Interviewer: What surface does the binder cover on this target, a Caudovirales tail fiber assembly protein from Caballeronia glebae?

Designer: A mostly helical face, with nonpolar and aromatic side chains bordered by polar ones and loops. Every structure and effect here comes from a model's assessment of the interface, not from measurement.

Interviewer: The target sequence is: MSFPTPDQIKLQNTAMRDSLLALAKNAIVSFQDAVDPDEANNAENALLKQWKQFRVAVNRVDFTLTSPNSLGR

The starting binder, with 78 residues, is: MNLIKIILEGITRLEELIDNIEKGKQSPEDAIAVIEALVKIVKTMFKHVSKEPHISPKVKKLIRKKLKKIEKFLKKFK

Predicted starting complex, target first:
Amino acid sequence: MSFPTPDQIKLQNTAMRDSLLALAKNAIVSFQDAVDPDEANNAENALLKQWKQFRVAVNRVDFTLTSPNSLGR
Amino acid sequence: MNLIKIILEGITRLEELIDNIEKGKQSPEDAIAVIEALVKIVKTMFKHVSKEPHISPKVKKLIRKKLKKIEKFLKKFK
């Protein structure tokens, strides 16, 4: 049988999720530093909200799902 | 901090997600919402950064080209 293993798919998808969350973390920290002292402009406030919404979207995806093709017997 | 770096990293992640979808490693249904959210953010950040006169025109052109290609991919799912 020469189909990809669930472990190979899971590893790659976990790394992708981690890289997306790291990107969001860096951005959120930067914008939150402006917002906390109440010095952020409207664009910075909107971007902070959008990055937090992006993080929610990433967390909703189950990156650990395996390929369903191995059960088609 | 370095907004251009964040934009470029976002584009790299977008290109990797699209590649995964095209190779069948990731379901489009699950990933499209993530791609749309990140494209929206990158476009908004780029709009604000591109107003700064010290940003290289070559870098701006590269970012616009990559975003155009990504949005063309997204149109396939609308």

In the binder, Glu16 touches the target's Met16, and His48 its Ala43. Does Glu16Gln/His48Tyr reduce predicted affinity?

Designer: No, it seems steady. Both new residues keep the same partners, so neither contact appears to need the original side chain. The starting binder remains the best design so far.

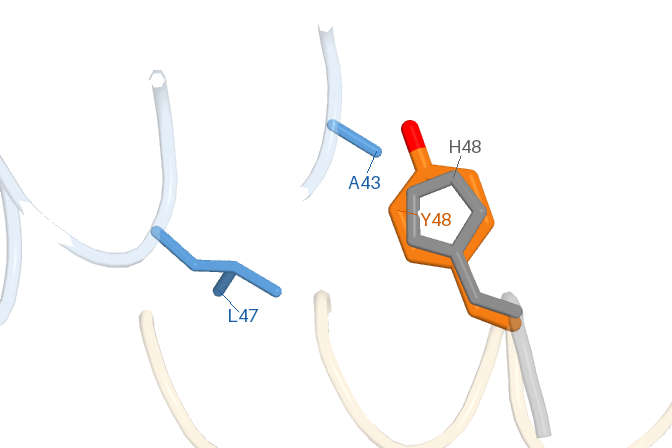
His48Tyr beside the target's Ala43 and Leu47, with the old side chain gray, the new one orange and target residues blue. These views use one predicted model apiece and draw its polar contacts as dashes; only those that persist from model to model count as bonds in the text.

Interviewer: Asp30 grazes the target's Val61 and Leu65, while Glu36 has no lasting contact. Would Asp30Tyr/Glu36Asp be an upgrade?

Designer: No, the prediction is more of a wash. Tyr30 settles against both residues, and the binder's Ser27 gains a backbone hydrogen bond to Leu65. Extra contact at this loop evidently guarantees little.

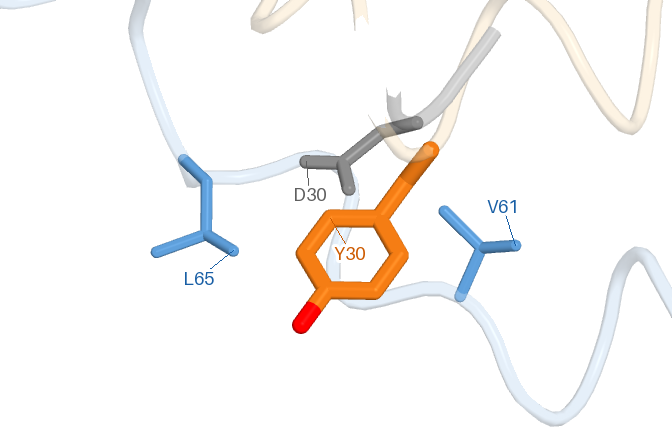
Asp30Tyr with the target's Val61 and Leu65.

Interviewer: Leu3 brushes the target's Phe31, and Gly10 its Leu23. Does Leu3Met/Gly10Val hurt binding?

Designer: Yes, in the model it does. Val10 reaches the target's Trp51, but the binder's Ile6 and Met45 lose that ring, and Met45 also loses Phe31. Despite new contacts at the target's Gln50, valine may crowd a spot where glycine left room, though Met3 could contribute.

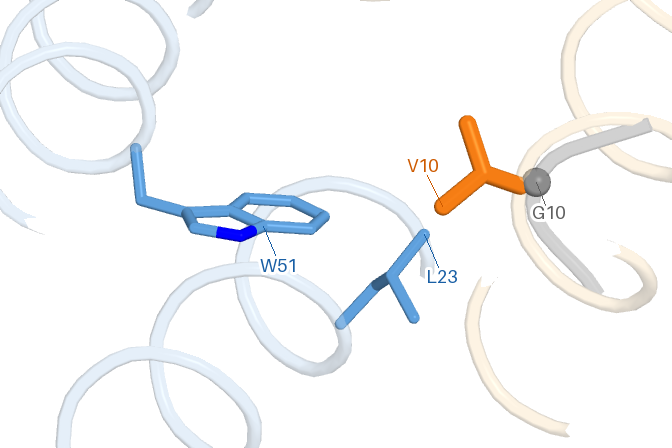
Gly10Val with the target's Leu23 and Trp51.

Interviewer: Lys25 hydrogen-bonds to the target's Gln12, and Lys40 skims its Gln50. Does Lys25Arg/Lys40Glu lower affinity?

Designer: No, computed affinity holds. Arg25 trades Gln12 for contact with the target's Ile9 and a backbone hydrogen bond to Asn13, perhaps an even exchange. Glu40 still only skims Gln50, which may explain why reversing the charge matters little.

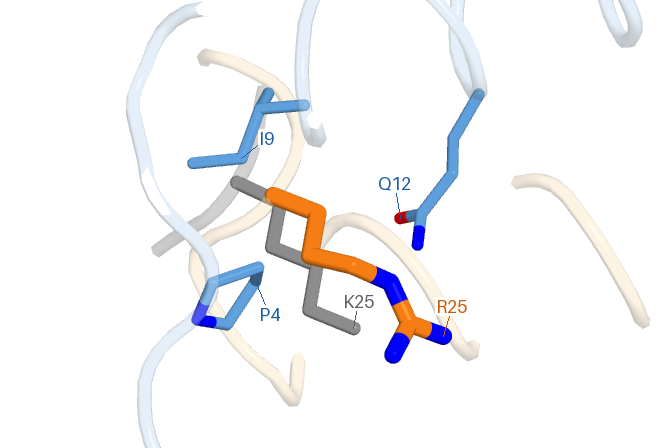
Lys25Arg with the target's Pro4, Ile9 and Gln12.

Interviewer: Arg13 lies against the target's Ser19 and Leu20, and Gln26 just reaches its Asn13 and Phe63. Suppose someone swaps in Arg13Ile/Gln26Leu. Is that an upgrade?

Designer: No, predicted binding stays level. Ile13 adds the target's Leu23, and Leu26 sits more firmly against Asn13 and Phe63. However, the binder's Glu16 loses Met16, so gains and losses may cancel.

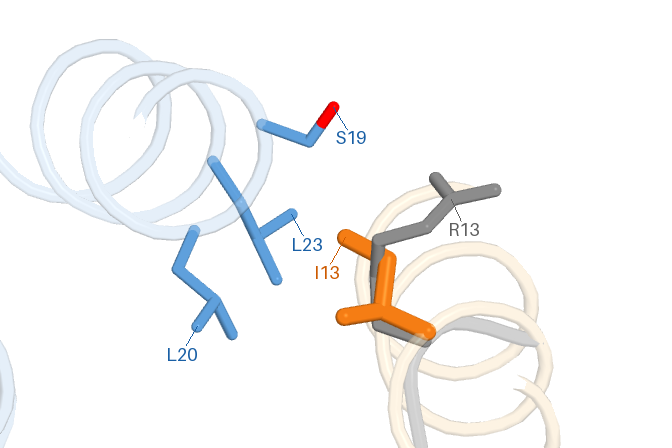
Arg13Ile with the target's Ser19, Leu20 and Leu23.

Interviewer: Leu38 nestles among the target's Leu23, Trp51 and Phe54. Does changing it along with the lightly touching Gln26, as Gln26Asp/Leu38Tyr, hurt?

Designer: Yes, predicted binding suffers badly, and the model cannot place the binder reliably. Tyrosine may be too large for that niche, or aspartate may be unwelcome near the target's Phe63. This trial cannot separate them.

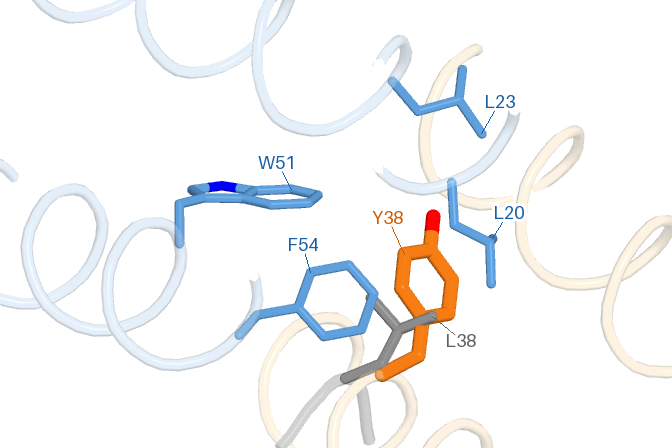
Leu38Tyr with the target's Leu20, Leu23, Trp51 and Phe54.

Interviewer: Val34 rests on the target's Phe54, Ala57 and Val58, and Lys40 is marginal at Gln50. Does Val34Asp/Lys40Arg reduce affinity?

Designer: Yes, predicted affinity falls sharply, and no trustworthy arrangement emerges. Arginine is a mild substitute for lysine, so suspicion falls on Asp34, whose charge would have to give up water to enter a nonpolar patch.

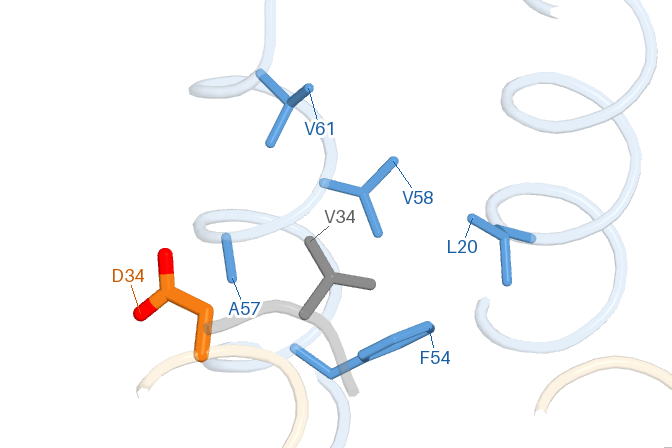
Val34Asp, with the variant laid onto the earlier design's pose, beside the target's Leu20, Phe54, Ala57, Val58 and Val61.

Interviewer: Ile41 contacts the target's Gln50, Trp51 and Phe54, and Glu16 its Met16. Would Glu16Pro/Ile41Asp be an upgrade?

Designer: No, a large predicted downgrade, with the binder's position left uncertain. Either swap could be responsible: proline can disrupt the binder's first helix, and aspartate would put a charge against aromatic rings.

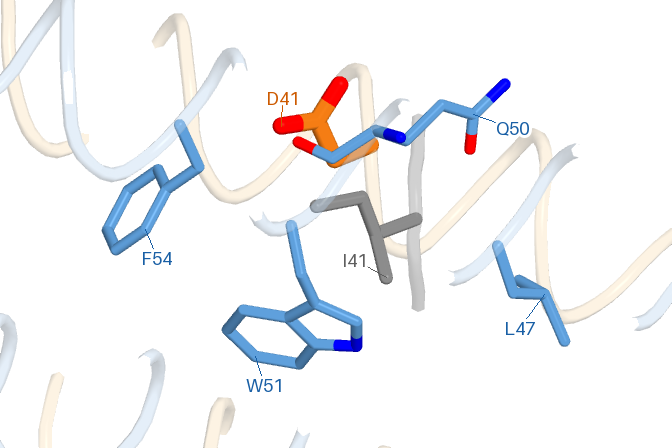
Ile41Asp with the target's Leu47, Gln50, Trp51 and Phe54.

Interviewer: Met1 touches the target's Ser30, and Leu38 its Leu23, Trp51 and Phe54. Does Met1Phe/Leu38Gln hurt binding?

Designer: Yes, modelled binding weakens. Phe1 finds no stable partner, Gln38 keeps the rings but loses Leu23, and the binder's Leu17 loses the target's Leu20. A polar amide probably suits this greasy niche poorly, though the lost contact at the chain's start may also count.

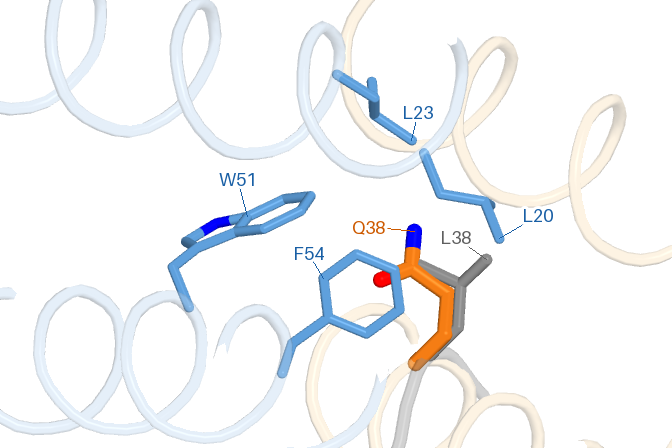
Leu38Gln with the target's Leu20, Leu23, Trp51 and Phe54.

Interviewer: Glu16 leans on the target's Met16, while Asn20 grazes its Asn13 and Met16. Does Glu16Asp/Asn20Thr reduce affinity?

Designer: No, it looks steady in the prediction. Asp16 keeps its partner, Thr20 brushes only Met16, and the binder's Arg13 picks up the target's Leu23. Short polar side chains seem adequate here.

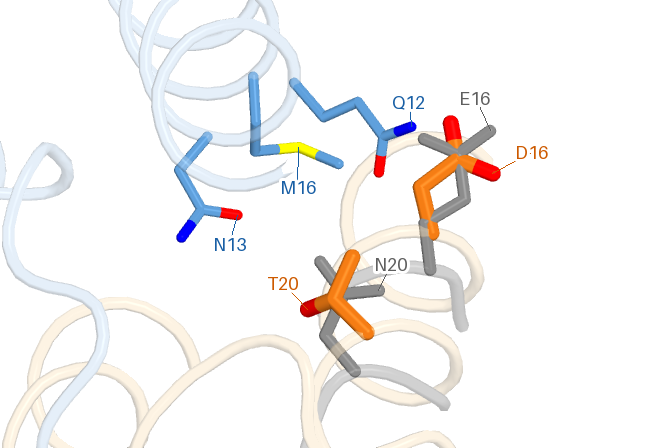
Glu16Asp/Asn20Thr with the target's Gln12, Asn13 and Met16.

Interviewer: Met45 meets the target's Phe31, Leu47 and Trp51, and Val34 its Phe54, Ala57 and Val58. Suppose we take Val34Trp/Met45Gly. An upgrade?

Designer: No, a predicted downgrade. Trp34 spreads to the target's Leu20, Val61 and Phe63 and hydrogen-bonds to Ala57's backbone, but loses Phe54. Gly45 scarcely reaches Leu47, and the binder's Leu17 again loses Leu20. The bulky ring may shift the fit, or glycine may loosen the second helix.

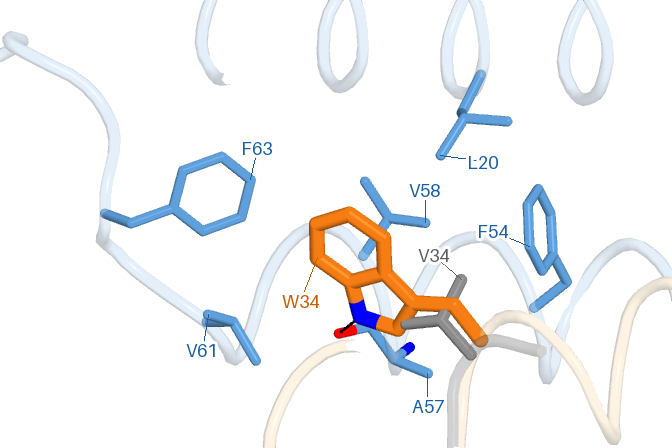
Val34Trp with the target's Leu20, Phe54, Ala57, Val58, Val61 and Phe63.

Interviewer: Arg13 covers the target's Ser19 and Leu20, and Ile41 its Gln50, Trp51 and Phe54. Does Arg13Phe/Ile41Met hurt?

Designer: Yes, severely, according to the model. Yet both keep their partners, and Phe13 adds Leu23. The binder's Lys25 loses its bond to Gln12, but Arg25 did so harmlessly, so the contacts don't explain this drop.

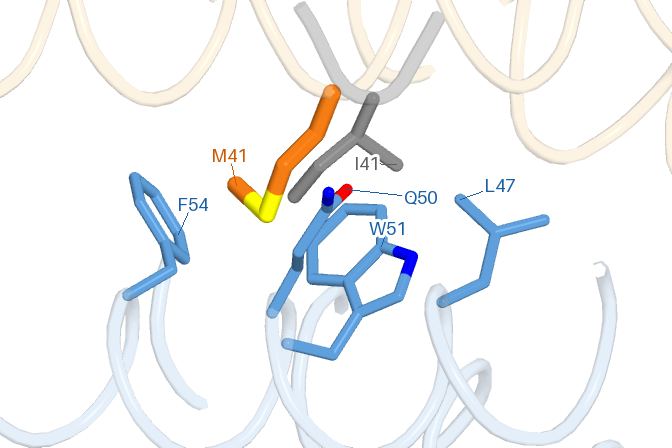
Ile41Met with the target's Leu47, Gln50, Trp51 and Phe54.

Interviewer: Ile11 has no regular target contact, while Val34 sits on that Phe54 patch. Does Ile11Val/Val34Ile reduce affinity?

Designer: No, expected affinity is about the same. Ile34 keeps valine's partners and extends to the target's Val61 and Phe63. The site seems to accept a slightly larger branched, nonpolar residue without rewarding it.

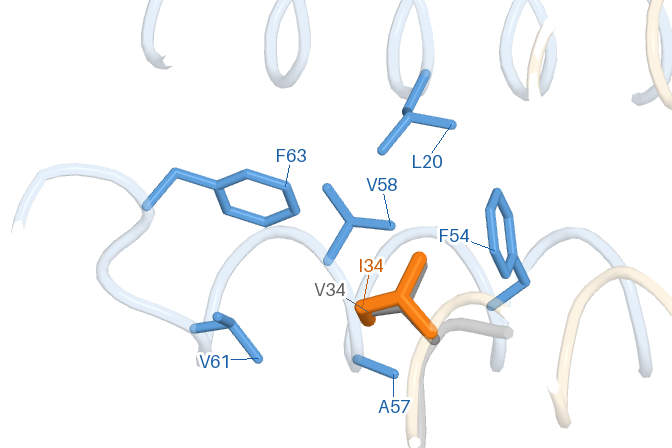
Val34Ile with the target's Leu20, Phe54, Ala57, Val58, Val61 and Phe63.

Interviewer: Glu9 lightly touches the target's Leu23, as Lys40 does its Gln50. Would Glu9Asn/Lys40Glu be an upgrade?

Designer: No, a wash in the model. Asn9 stays marginal and Glu40 has no dependable contact, so these charges probably contribute little. The starting binder is still the best design so far.

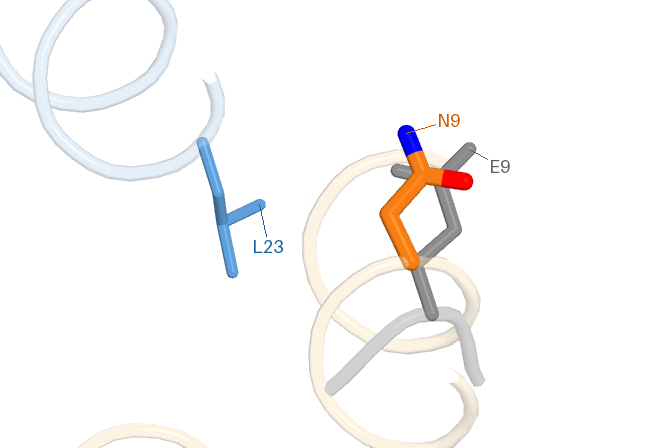
Glu9Asn with the target's Leu23.

Interviewer: Ile6 lies against the target's Ala27 and Trp51, and Gln26 grazes its Asn13 and Phe63. Does Ile6Val/Gln26Met hurt binding?

Designer: No, it is predicted to help, and both swaps are carried forward. Val6 keeps only Trp51, while Met26 fits closely against Asn13 and Phe63. The binder's Lys40 settles onto Gln50 and Thr44 hydrogen-bonds to it, although Met45 loses Phe31. Flexible, nonpolar methionine may suit Phe63, but Leu26 made similar contacts in a trial with no gain, so the smaller Val6 may matter too.

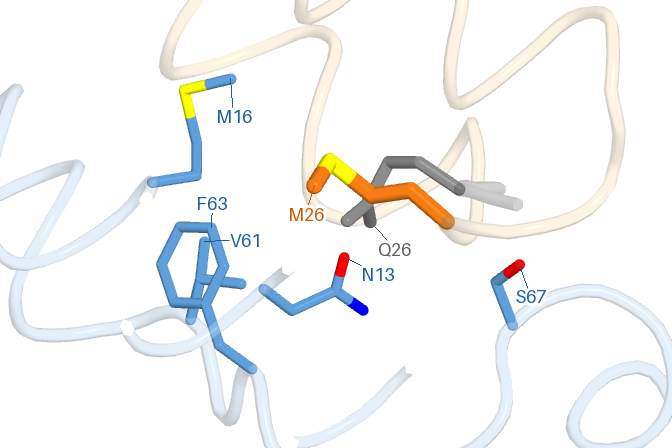
Gln26Met with the target's Asn13, Met16, Val61, Phe63 and Ser67.

Interviewer: In this new best design so far, Lys25 touches the target's Pro4 and has a backbone hydrogen bond to Asn13, while Met45 contacts Leu47 and Trp51. Does Lys25His/Met45Thr reduce affinity?

Designer: No, predicted affinity rises, and these swaps are kept too. His25 retains lysine's contacts and adds the target's Ile9, and the binder's Met26 gains Met16. Thr45 merely brushes Leu47, so methionine's reach appears dispensable. The histidine ring may seat the loop better, though neither swap is tested alone.

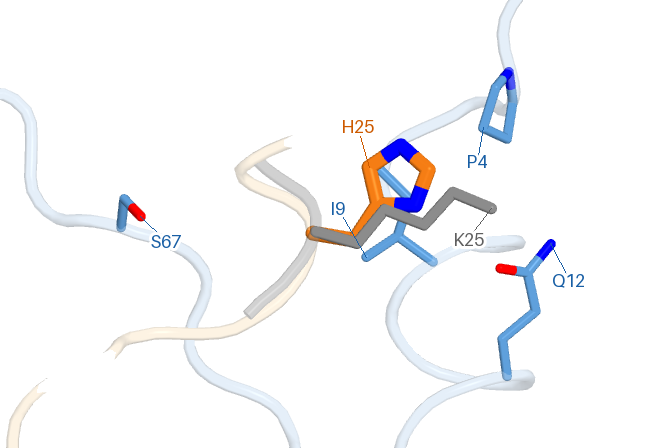
Lys25His with the target's Pro4, Ile9, Gln12 and Ser67.

Interviewer: Which design is best overall?

Designer: The one carrying Ile6Val/Lys25His/Gln26Met/Met45Thr. Its predicted binding is far better than the starting binder's, and the model is confident about its interface.

Its sequence is: MNLIKVILEGITRLEELIDNIEKGHMSPEDAIAVIEALVKIVKTTFKHVSKEPHISPKVKKLIRKKLKKIEKFLKKFK

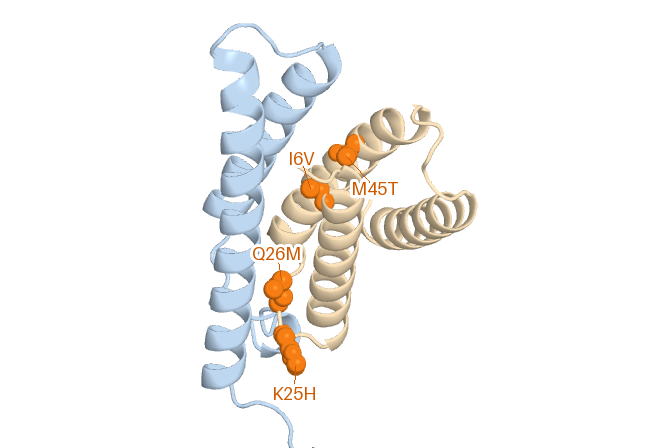
The whole final complex, with the target pale blue, the binder pale orange and side chains that differ from the start as orange spheres.

Interviewer: So what does this target want from a binder?

Designer: The predictions favor a nonpolar stripe along the binder's second helix, with Val34, Ala37, Leu38 and Ile41 covering the target's Phe54 and the neighboring Trp51 and Val58. Medium-sized, branched side chains suit 34, 38 and 41, with isoleucine also accepted at 34. From the first helix, Val6 meets Trp51, and Leu17 covers Met16 and Leu20.

Around that core, they favor histidine at binder position 25 against the target's Pro4 and Ile9, methionine at 26 against Asn13, Met16 and Phe63, and Thr44 hydrogen-bonding to Gln50. Threonine suffices at 45, and binder positions 9, 16, 20 and 40 tolerate other polar residues.

Since all swaps come in pairs, the warnings are inferences. The predictions argue against charged, polar or bulky aromatic residues in the stripe, extra bulk at Gly10, and proline or glycine newly placed in a helix. Even methionine at 41 or phenylalanine at 13 deserves caution, because keeping or adding contacts does not ensure better predicted binding.